Q: The target is a cytoplasmic protein from Actinomycetota, possibly a single domain of it: MTGLHLSAEELEPVVKRLRRAQGQLTGVLKMIEEGRDCGDVVTQLAAVSKAIDRAGFSMIATGLEQCIQDGEDTTEAKKRLEKLFMSLA

The starting design is a 91-residue minibinder: SPVEVEFISSLGNEIAIDISRETDGKGKPYFYAHAFIFNKKLDEDKTVYFDVDAKTLKVTIIWIKGGPVPPEEIAELIAVILKTVKEILAQ

Folding the sequences together gives this model.
């Protein structure tokens, strides 16, 4: 099994998106603790889900960019990235 | 879906704000906002959570996660939140 090896620097945008989503989720837990309206809680939970999806798409985009820049045979890498994209969609 | 705003604060932190229109349990409209603050140099993040009254535009800080935020940065967050809420309400 061949994995994509991305540096910490290359993954920084992904990690920021995940940290942002983590803050949003903390907010949802706080809303529940405060007894806020369920509709409001669900709205914010949906926003968390979208933020996590954005992090996943960011990782896929970073991987694709690296394959192109490295000048590797991109056929296999693109197929793997497309499969990963479909798993998020 | 939340309205999203991104900018760099006067302190150099990366800011991402999400603002949602909400309705409390008694049907009163308000806005809920959270501001994600990222200090890249220190690899630290904080989040500030706000309520905004939809009629009076009074901003209340609900919670701060990750440690204190300087007053000048709080003022920047509130200014952006109010500008955005006013734009939403003008539609």
């Amino acid at each position: 099994m061949t994995g994509l090896h991305l540096s910490a620097e290359e993954l920084e945008p992904v990690v920021k998106r995940l940290r942002r989503a983590q803050g949003q989720l903390t907010g949802v837990l706080k809303m529940i603790e405060e007894g806020r309206d369920c509709g409001d809680v669900v709205t914010q939970l949906a926003a968390v889900s979208k933020a996590i999806d954005r992090a996943g798409f960011s990782m896929i985009a970073t991987g694709l960019e690296q394959c192109i820049q490295d000048g590797e045979d991109t056929t296999e890498a693109k197929k793997r990235l497309e499969k990963l994209f479909m798993s998020l969609a | 879906s939340p309205v999203e705003v991104e900018f760099i604060s006067s302190l150099g932190n990366e800011i991402a704000i999400d603002i949602s229109r909400e309705t409390d349990g008694k049907g009163k409209p308000y806005f809920y906002a959270h501001a994600f603050i990222f200090n890249k140099k220190l690899d630290e993040d904080k989040t500030v959570y706000f309520d905004v009254d939809a009629k009076t535009l009074k901003v209340t800080i609900i919670w701060i996660k990750g440690g204190p935020v300087p007053p000048e940065e709080i003022a920047e967050l509130i200014a952006v939140i109010l500008k955005t809420v006013k734009e939403i309400l003008a539609q």

How does it sit on the target?

A: It lays a five-stranded sheet against a mostly helical surface. Acidic binder residues face the target's Lys16, Arg19, Arg20, Arg36 and Arg54, while the binder's Tyr32, Phe36 and Tyr49 rest against the helices. All structures and binding effects here are computed estimates, untested by experiment.

Q: The first trial is D45T. Binder Asp45, on strand 4, lies against target Arg19 and forms a salt bridge with it. Is the swap likely to hurt the interaction?

A: Yes, it is predicted to hurt badly. The variant has no reliable modeled pose, so its contacts are unknown. Threonine is uncharged, which makes loss of the salt bridge a plausible cause. The starting design remains the current lead.

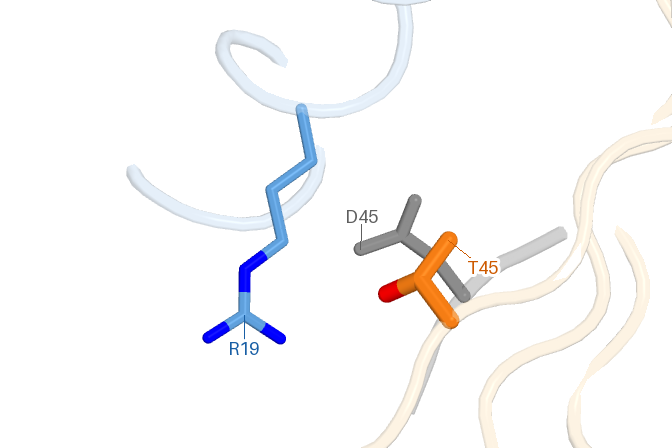
D45T beside target Arg19, with the old side chain in gray, the new one in orange and target residues in blue. In every panel, a dashed line is a polar contact in that particular model; only those that persist from model to model count as bonds in the text.

Q: Next come F38Y and I61K. Binder Phe38, on strand 3, rests on target Lys16, while Ile61, on strand 5, has no steady partner. Is binding better or worse than with the current lead?

A: Better, by prediction, and both swaps carry forward. Tyr38 keeps the contact with Lys16, and Lys61 forms a salt bridge with target Glu34, though it also nears the positive target Arg36. The new charge pair may explain the gain, but neither swap is tried alone.

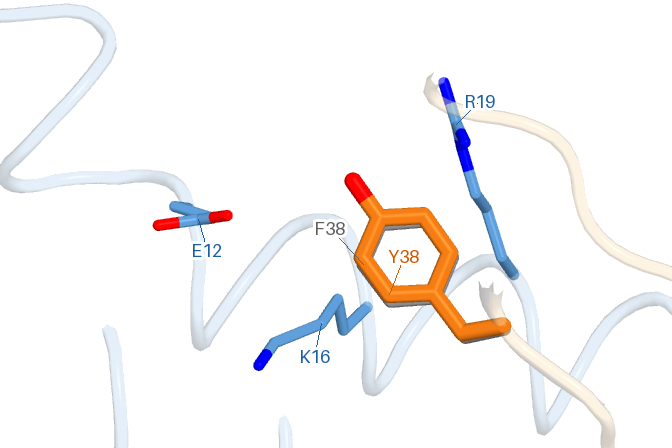
F38Y with target Glu12, Lys16 and Arg19.

Q: T23F and D24R change a binder loop where both old residues graze target Asp37 and Asp40. Would they help or hurt?

A: They are predicted to help, and both join the current lead. Phe23 makes a backbone hydrogen bond to Asp40, while Arg24 still only brushes the two aspartates. Trading a negative charge for a positive one may suit this acidic patch, although the credit belongs to the pair.

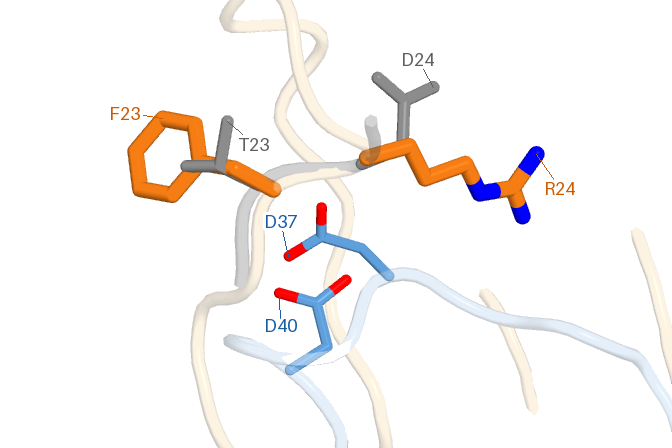
T23F and D24R near target Asp37 and Asp40.

Q: Binder Glu4, on strand 1, forms a salt bridge with target Arg54. Is E4F affinity-enhancing, affinity-reducing or neutral?

A: Affinity-reducing in the model, so it is dropped. Phe4 hardly reaches target Arg20 and Arg54, and such glancing contact probably cannot repay the lost charge pair.

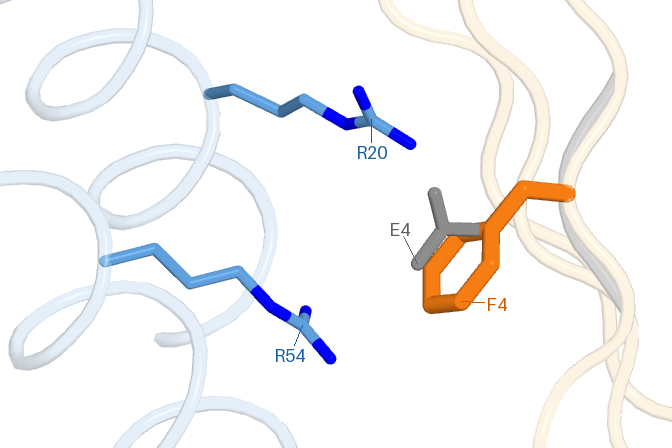
E4F with target Arg20 and Arg54.

Q: Binder Ala16, on strand 2, sits against target Arg20, and Lys65, on strand 5, against target Thr26. Do A16S and K65G together reduce the binder's hold?

A: Yes, the predicted hold is much weaker. Ser16 still meets Arg20, but Gly65 has no steady contact. Glycine removes a side chain and tends to loosen strands, while serine adds polarity at a packing site. Either could contribute.

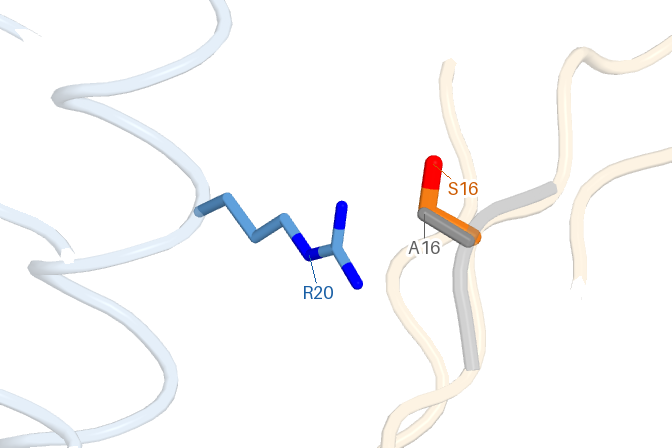
A16S beside target Arg20.

Q: Gly25, in a binder loop, just brushes target Asp37. Is G25S likely to hurt?

A: No, the predicted interaction stays about the same, and the swap is not kept. Ser25 finds no lasting partner. Nearby, binder Phe23 settles against target Met31, Asp40 and Thr43 as binder Glu22 withdraws from the latter two, so the changes may cancel.

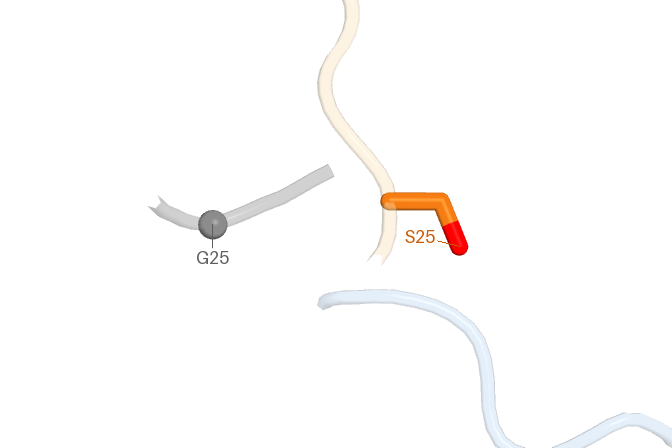
G25S, with the old binder laid onto the new pose and no target residue close enough to draw.

Q: Binder Phe23 has that backbone hydrogen bond to target Asp40. Does F23Y leave binding better or worse?

A: Neither; modeled binding looks about equal, and Phe23 stays. Tyr23 makes the same bond, which presumably has no use for the added hydroxyl.

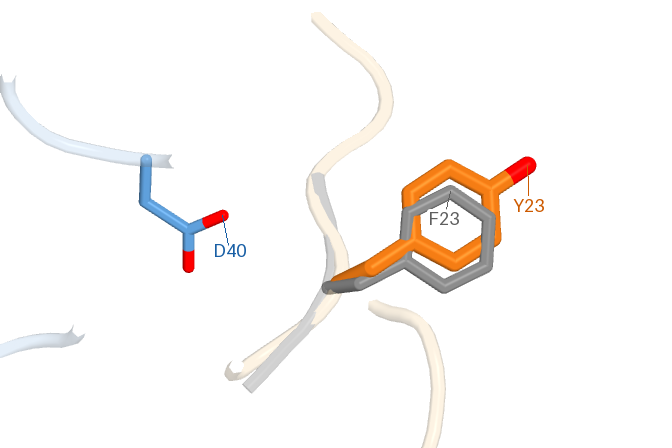
F23Y beside target Asp40.

Q: Binder Ser20, on strand 2, hydrogen-bonds to target Gln44, and Leu77, in the binder's helix, has no steady target contact. Would S20T with L77I help or hurt?

A: Neither, really, according to the prediction, so neither is kept. Thr20 retains a hydroxyl and the bond to Gln44, and Ile77 stays out of the interface. Both swaps seem to preserve the chemistry that matters.

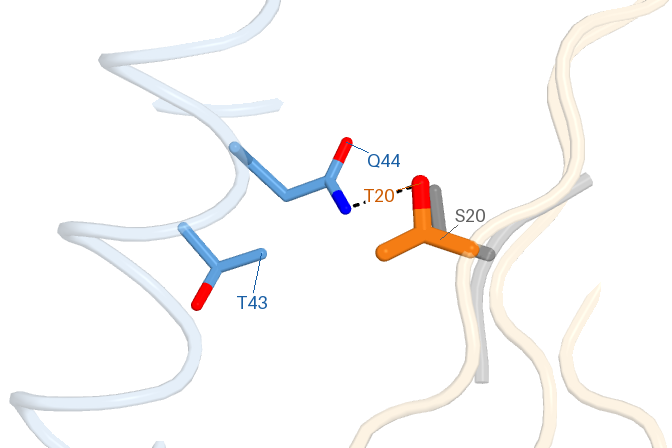
S20T with target Thr43 and Gln44.

Q: Binder Asp18, on strand 2, forms a salt bridge with target Arg20. How would you classify D18F for affinity?

A: Strongly affinity-reducing, as computed. Phe18 lies against Arg20 but cannot balance its charge. Binder Glu22 gains packing with target Gln44, while binder Tyr38, Asp45 and Tyr49 lose theirs with target Lys16, Arg19 and Gly23, respectively. The bulky ring may disturb how the whole sheet sits.

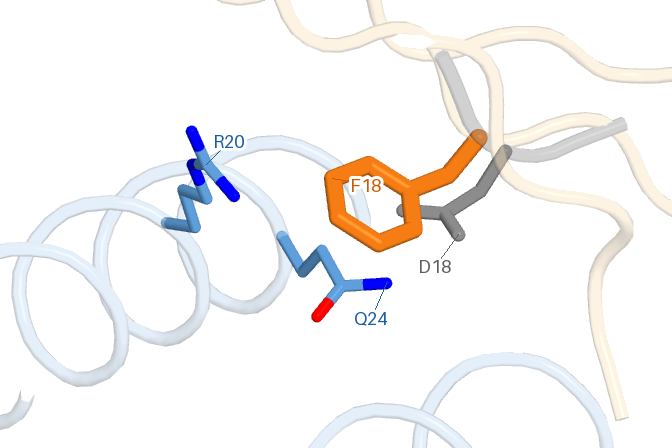
D18F with target Arg20 and Gln24.

Q: In the current lead, Arg24 skims target Asp37 and Asp40, and Asp45 rests on target Arg19. Do R24K and D45E reduce the hold?

A: Yes, the expected hold is reduced. Lys24 makes a backbone hydrogen bond to Asp40, and Glu45 both touches Arg19 and forms a salt bridge with it. Binder Phe23 gains packing, but binder Ser20 loses its bond to target Gln44, and binder Glu22 leaves Asp40. These mixed contacts do not clearly explain the decline.

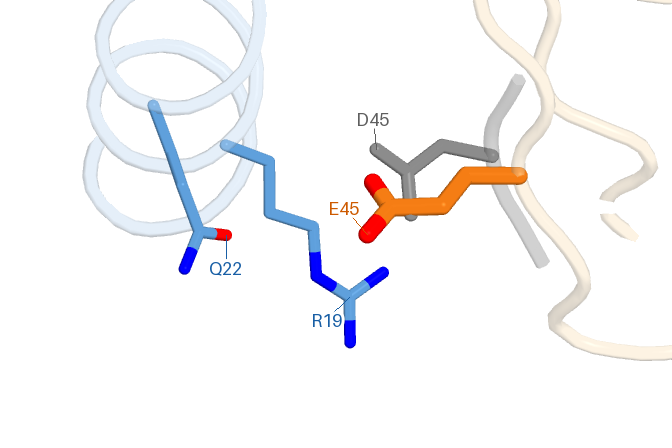
D45E, tried with R24K, beside target Arg19 and Gln22.

Q: Now D45E is paired with D51T. On binder strand 4, Asp45 touches target Arg19, and Asp51 forms a salt bridge with target Arg36. Is this likely to hurt?

A: Yes, the predicted harm is large, and no trustworthy pose emerges. Thr51 lacks the charge to pair with Arg36, and the longer Glu45 may fit poorly, but their effects cannot be separated.

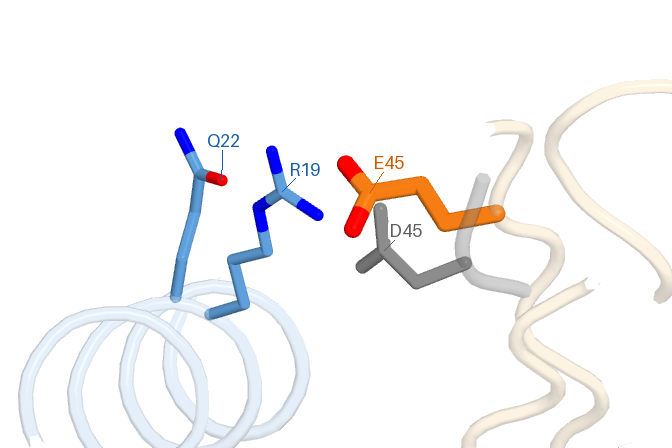
D45E, tried with D51T, beside target Arg19 and Gln22.

Q: Binder Ile17, on strand 2, scarcely meets target Arg20, while Phe36, on strand 3, lies across target Arg19 and Arg20. Is binding better or worse with I17D and F36E?

A: Far worse, by prediction, with a pose too uncertain to read. Although an acid might seem suited to arginines, Glu36 gives up a broad ring for them to lie against. Asp17 may also put a charge where the binder's fold needs a hydrophobic residue.

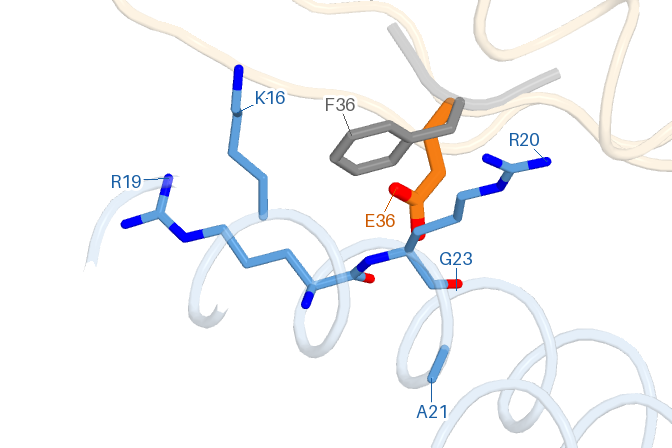
F36E, with the variant laid onto the earlier design's pose, near target Lys16, Arg19, Arg20 and Gly23.

Q: Binder Tyr32, on strand 3, presses against target Met31 and Gln44, and binder Asp51 pairs with target Arg36. Would Y32H with D51E help or hurt?

A: Hurt, and heavily, in the model. Yet His32 and Glu51 keep the same partners, and binder Thr47 gains contact with target Gly23, so the contacts do not explain it. A smaller ring or a longer acid might fit less well.

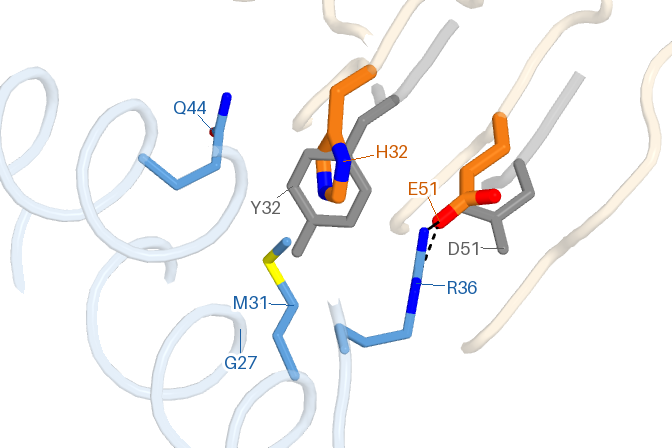
Y32H and D51E with target Gly27, Met31, Arg36 and Gln44.

Q: In the current lead, Thr47, on strand 4, only grazes target Gly23. Is T47N affinity-enhancing, affinity-reducing or neutral?

A: It is predicted to be affinity-enhancing, and the variant becomes the current lead. Asn47 itself still makes little contact. Binder His34 now reaches Gly23, while binder Asp45 and Lys65 lose packing with target Arg19 and Thr26. The sheet may settle differently, but the contacts offer no clear reason for the gain.

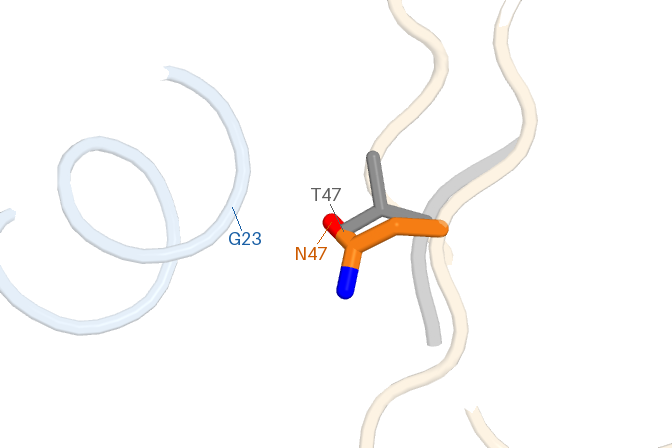
T47N beside target Gly23.

Q: Binder Glu14, on strand 2, forms a salt bridge with target Lys16. Does E14N reduce the hold?

A: No, the modeled hold is essentially unaffected, and Glu14 stays. Asn14 rests against Lys16 without a charge pair, suggesting that this salt bridge adds little.

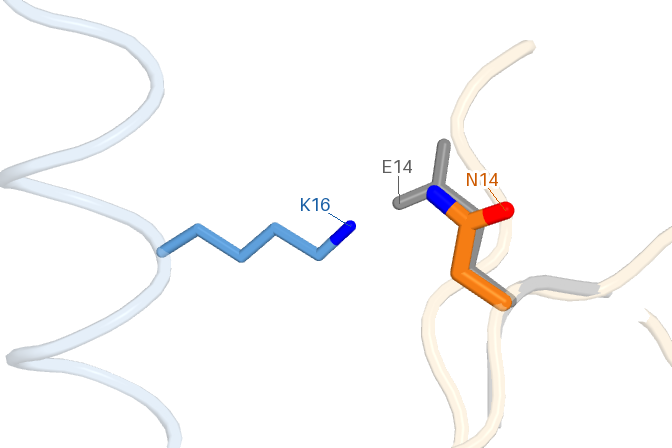
E14N beside target Lys16.

Q: Binder Tyr32 sits against target Met31 and Gln44, and Lys40, in a binder loop, lightly touches target Glu12. Are Y32W and K40Y likely to hurt?

A: No, the interaction is expected to stay about the same, and the pair is not kept. Trp32 retains both partners and adds target Gly27, Tyr40 has no steady contact, and binder Tyr38 reaches target Arg19. There seems to be room for a larger ring at position 32, without evident benefit.

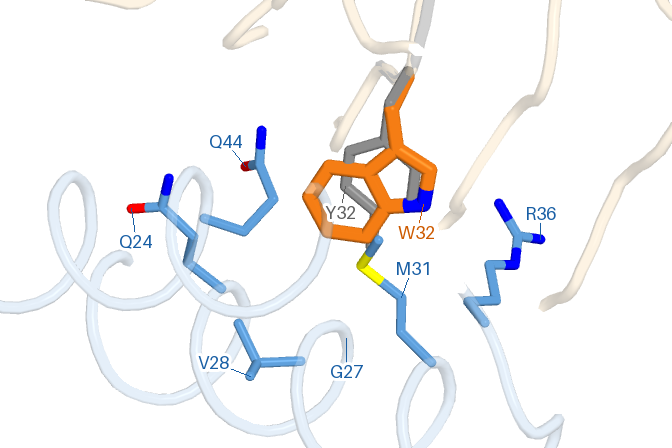
Y32W among target Gln24, Gly27, Val28, Met31, Arg36 and Gln44.

Q: Binder Tyr49, on strand 4, covers target Gly23 and Gly27 and hydrogen-bonds to the backbone of Gly23. Does Y49T leave binding better or worse?

A: Worse, as predicted by the model. Thr49 has no stable target contact, although binder Asn47 now lies against Gly23. Glycines leave the helix backbone exposed, and threonine is probably too short to reach the surface that tyrosine covers.

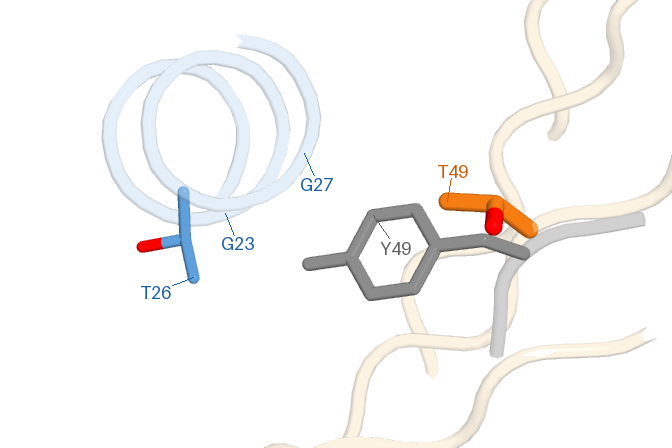
Y49T with target Gly23, Thr26 and Gly27.

Q: Which design is best overall?

A: The one carrying T23F, D24R, F38Y, T47N and I61K. It is predicted to bind far better than the start, and its interface is modeled with confidence.

Its sequence is: SPVEVEFISSLGNEIAIDISREFRGKGKPYFYAHAFIYNKKLDEDKNVYFDVDAKTLKVTKIWIKGGPVPPEEIAELIAVILKTVKEILAQ

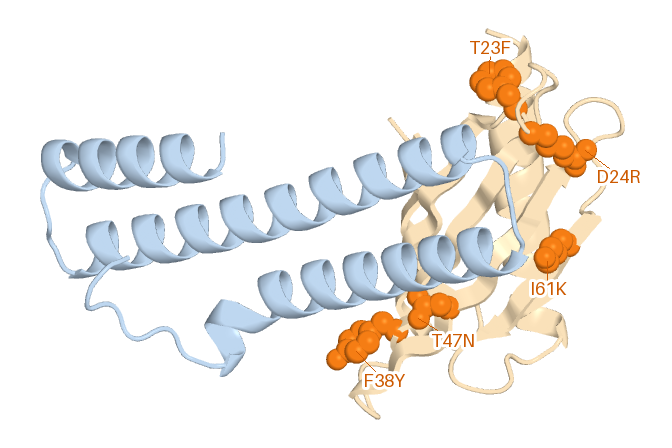
The final complex, with the target in pale blue, the binder in pale orange and the side chains that differ from the start as orange spheres.

Q: What does this target want from a binder?

A: The predictions favor a sheet that meets the target's arginines with acids: binder Glu4 at Arg54 and Arg20, Asp18 at Arg20, and Asp45 at Arg19. Binder Asp51 at target Arg36 probably belongs with them. Aspartate looks preferable to glutamate at positions 45 and 51, though that rests on paired swaps.

They also favor aromatic rings against the helices: binder Tyr49 over target Gly23 and Gly27 and, less certainly, Phe36 across target Arg19 and Arg20, with tyrosine or tryptophan at 32 against target Met31. Toward the edges, they favor binder Arg24 near target Asp37 and Asp40 and binder Lys61 near target Glu34, alongside their respective companions Phe23 and Tyr38. Binder Asn47 is favored on its own, for unclear reasons.

Binder positions 14, 20, 23 and 25 appear to tolerate modest changes. The predictions argue against removing the acids that face arginines or shrinking the central rings, and they suggest caution about putting glycine in a strand or a charge in place of a hydrophobic residue such as binder Ile17.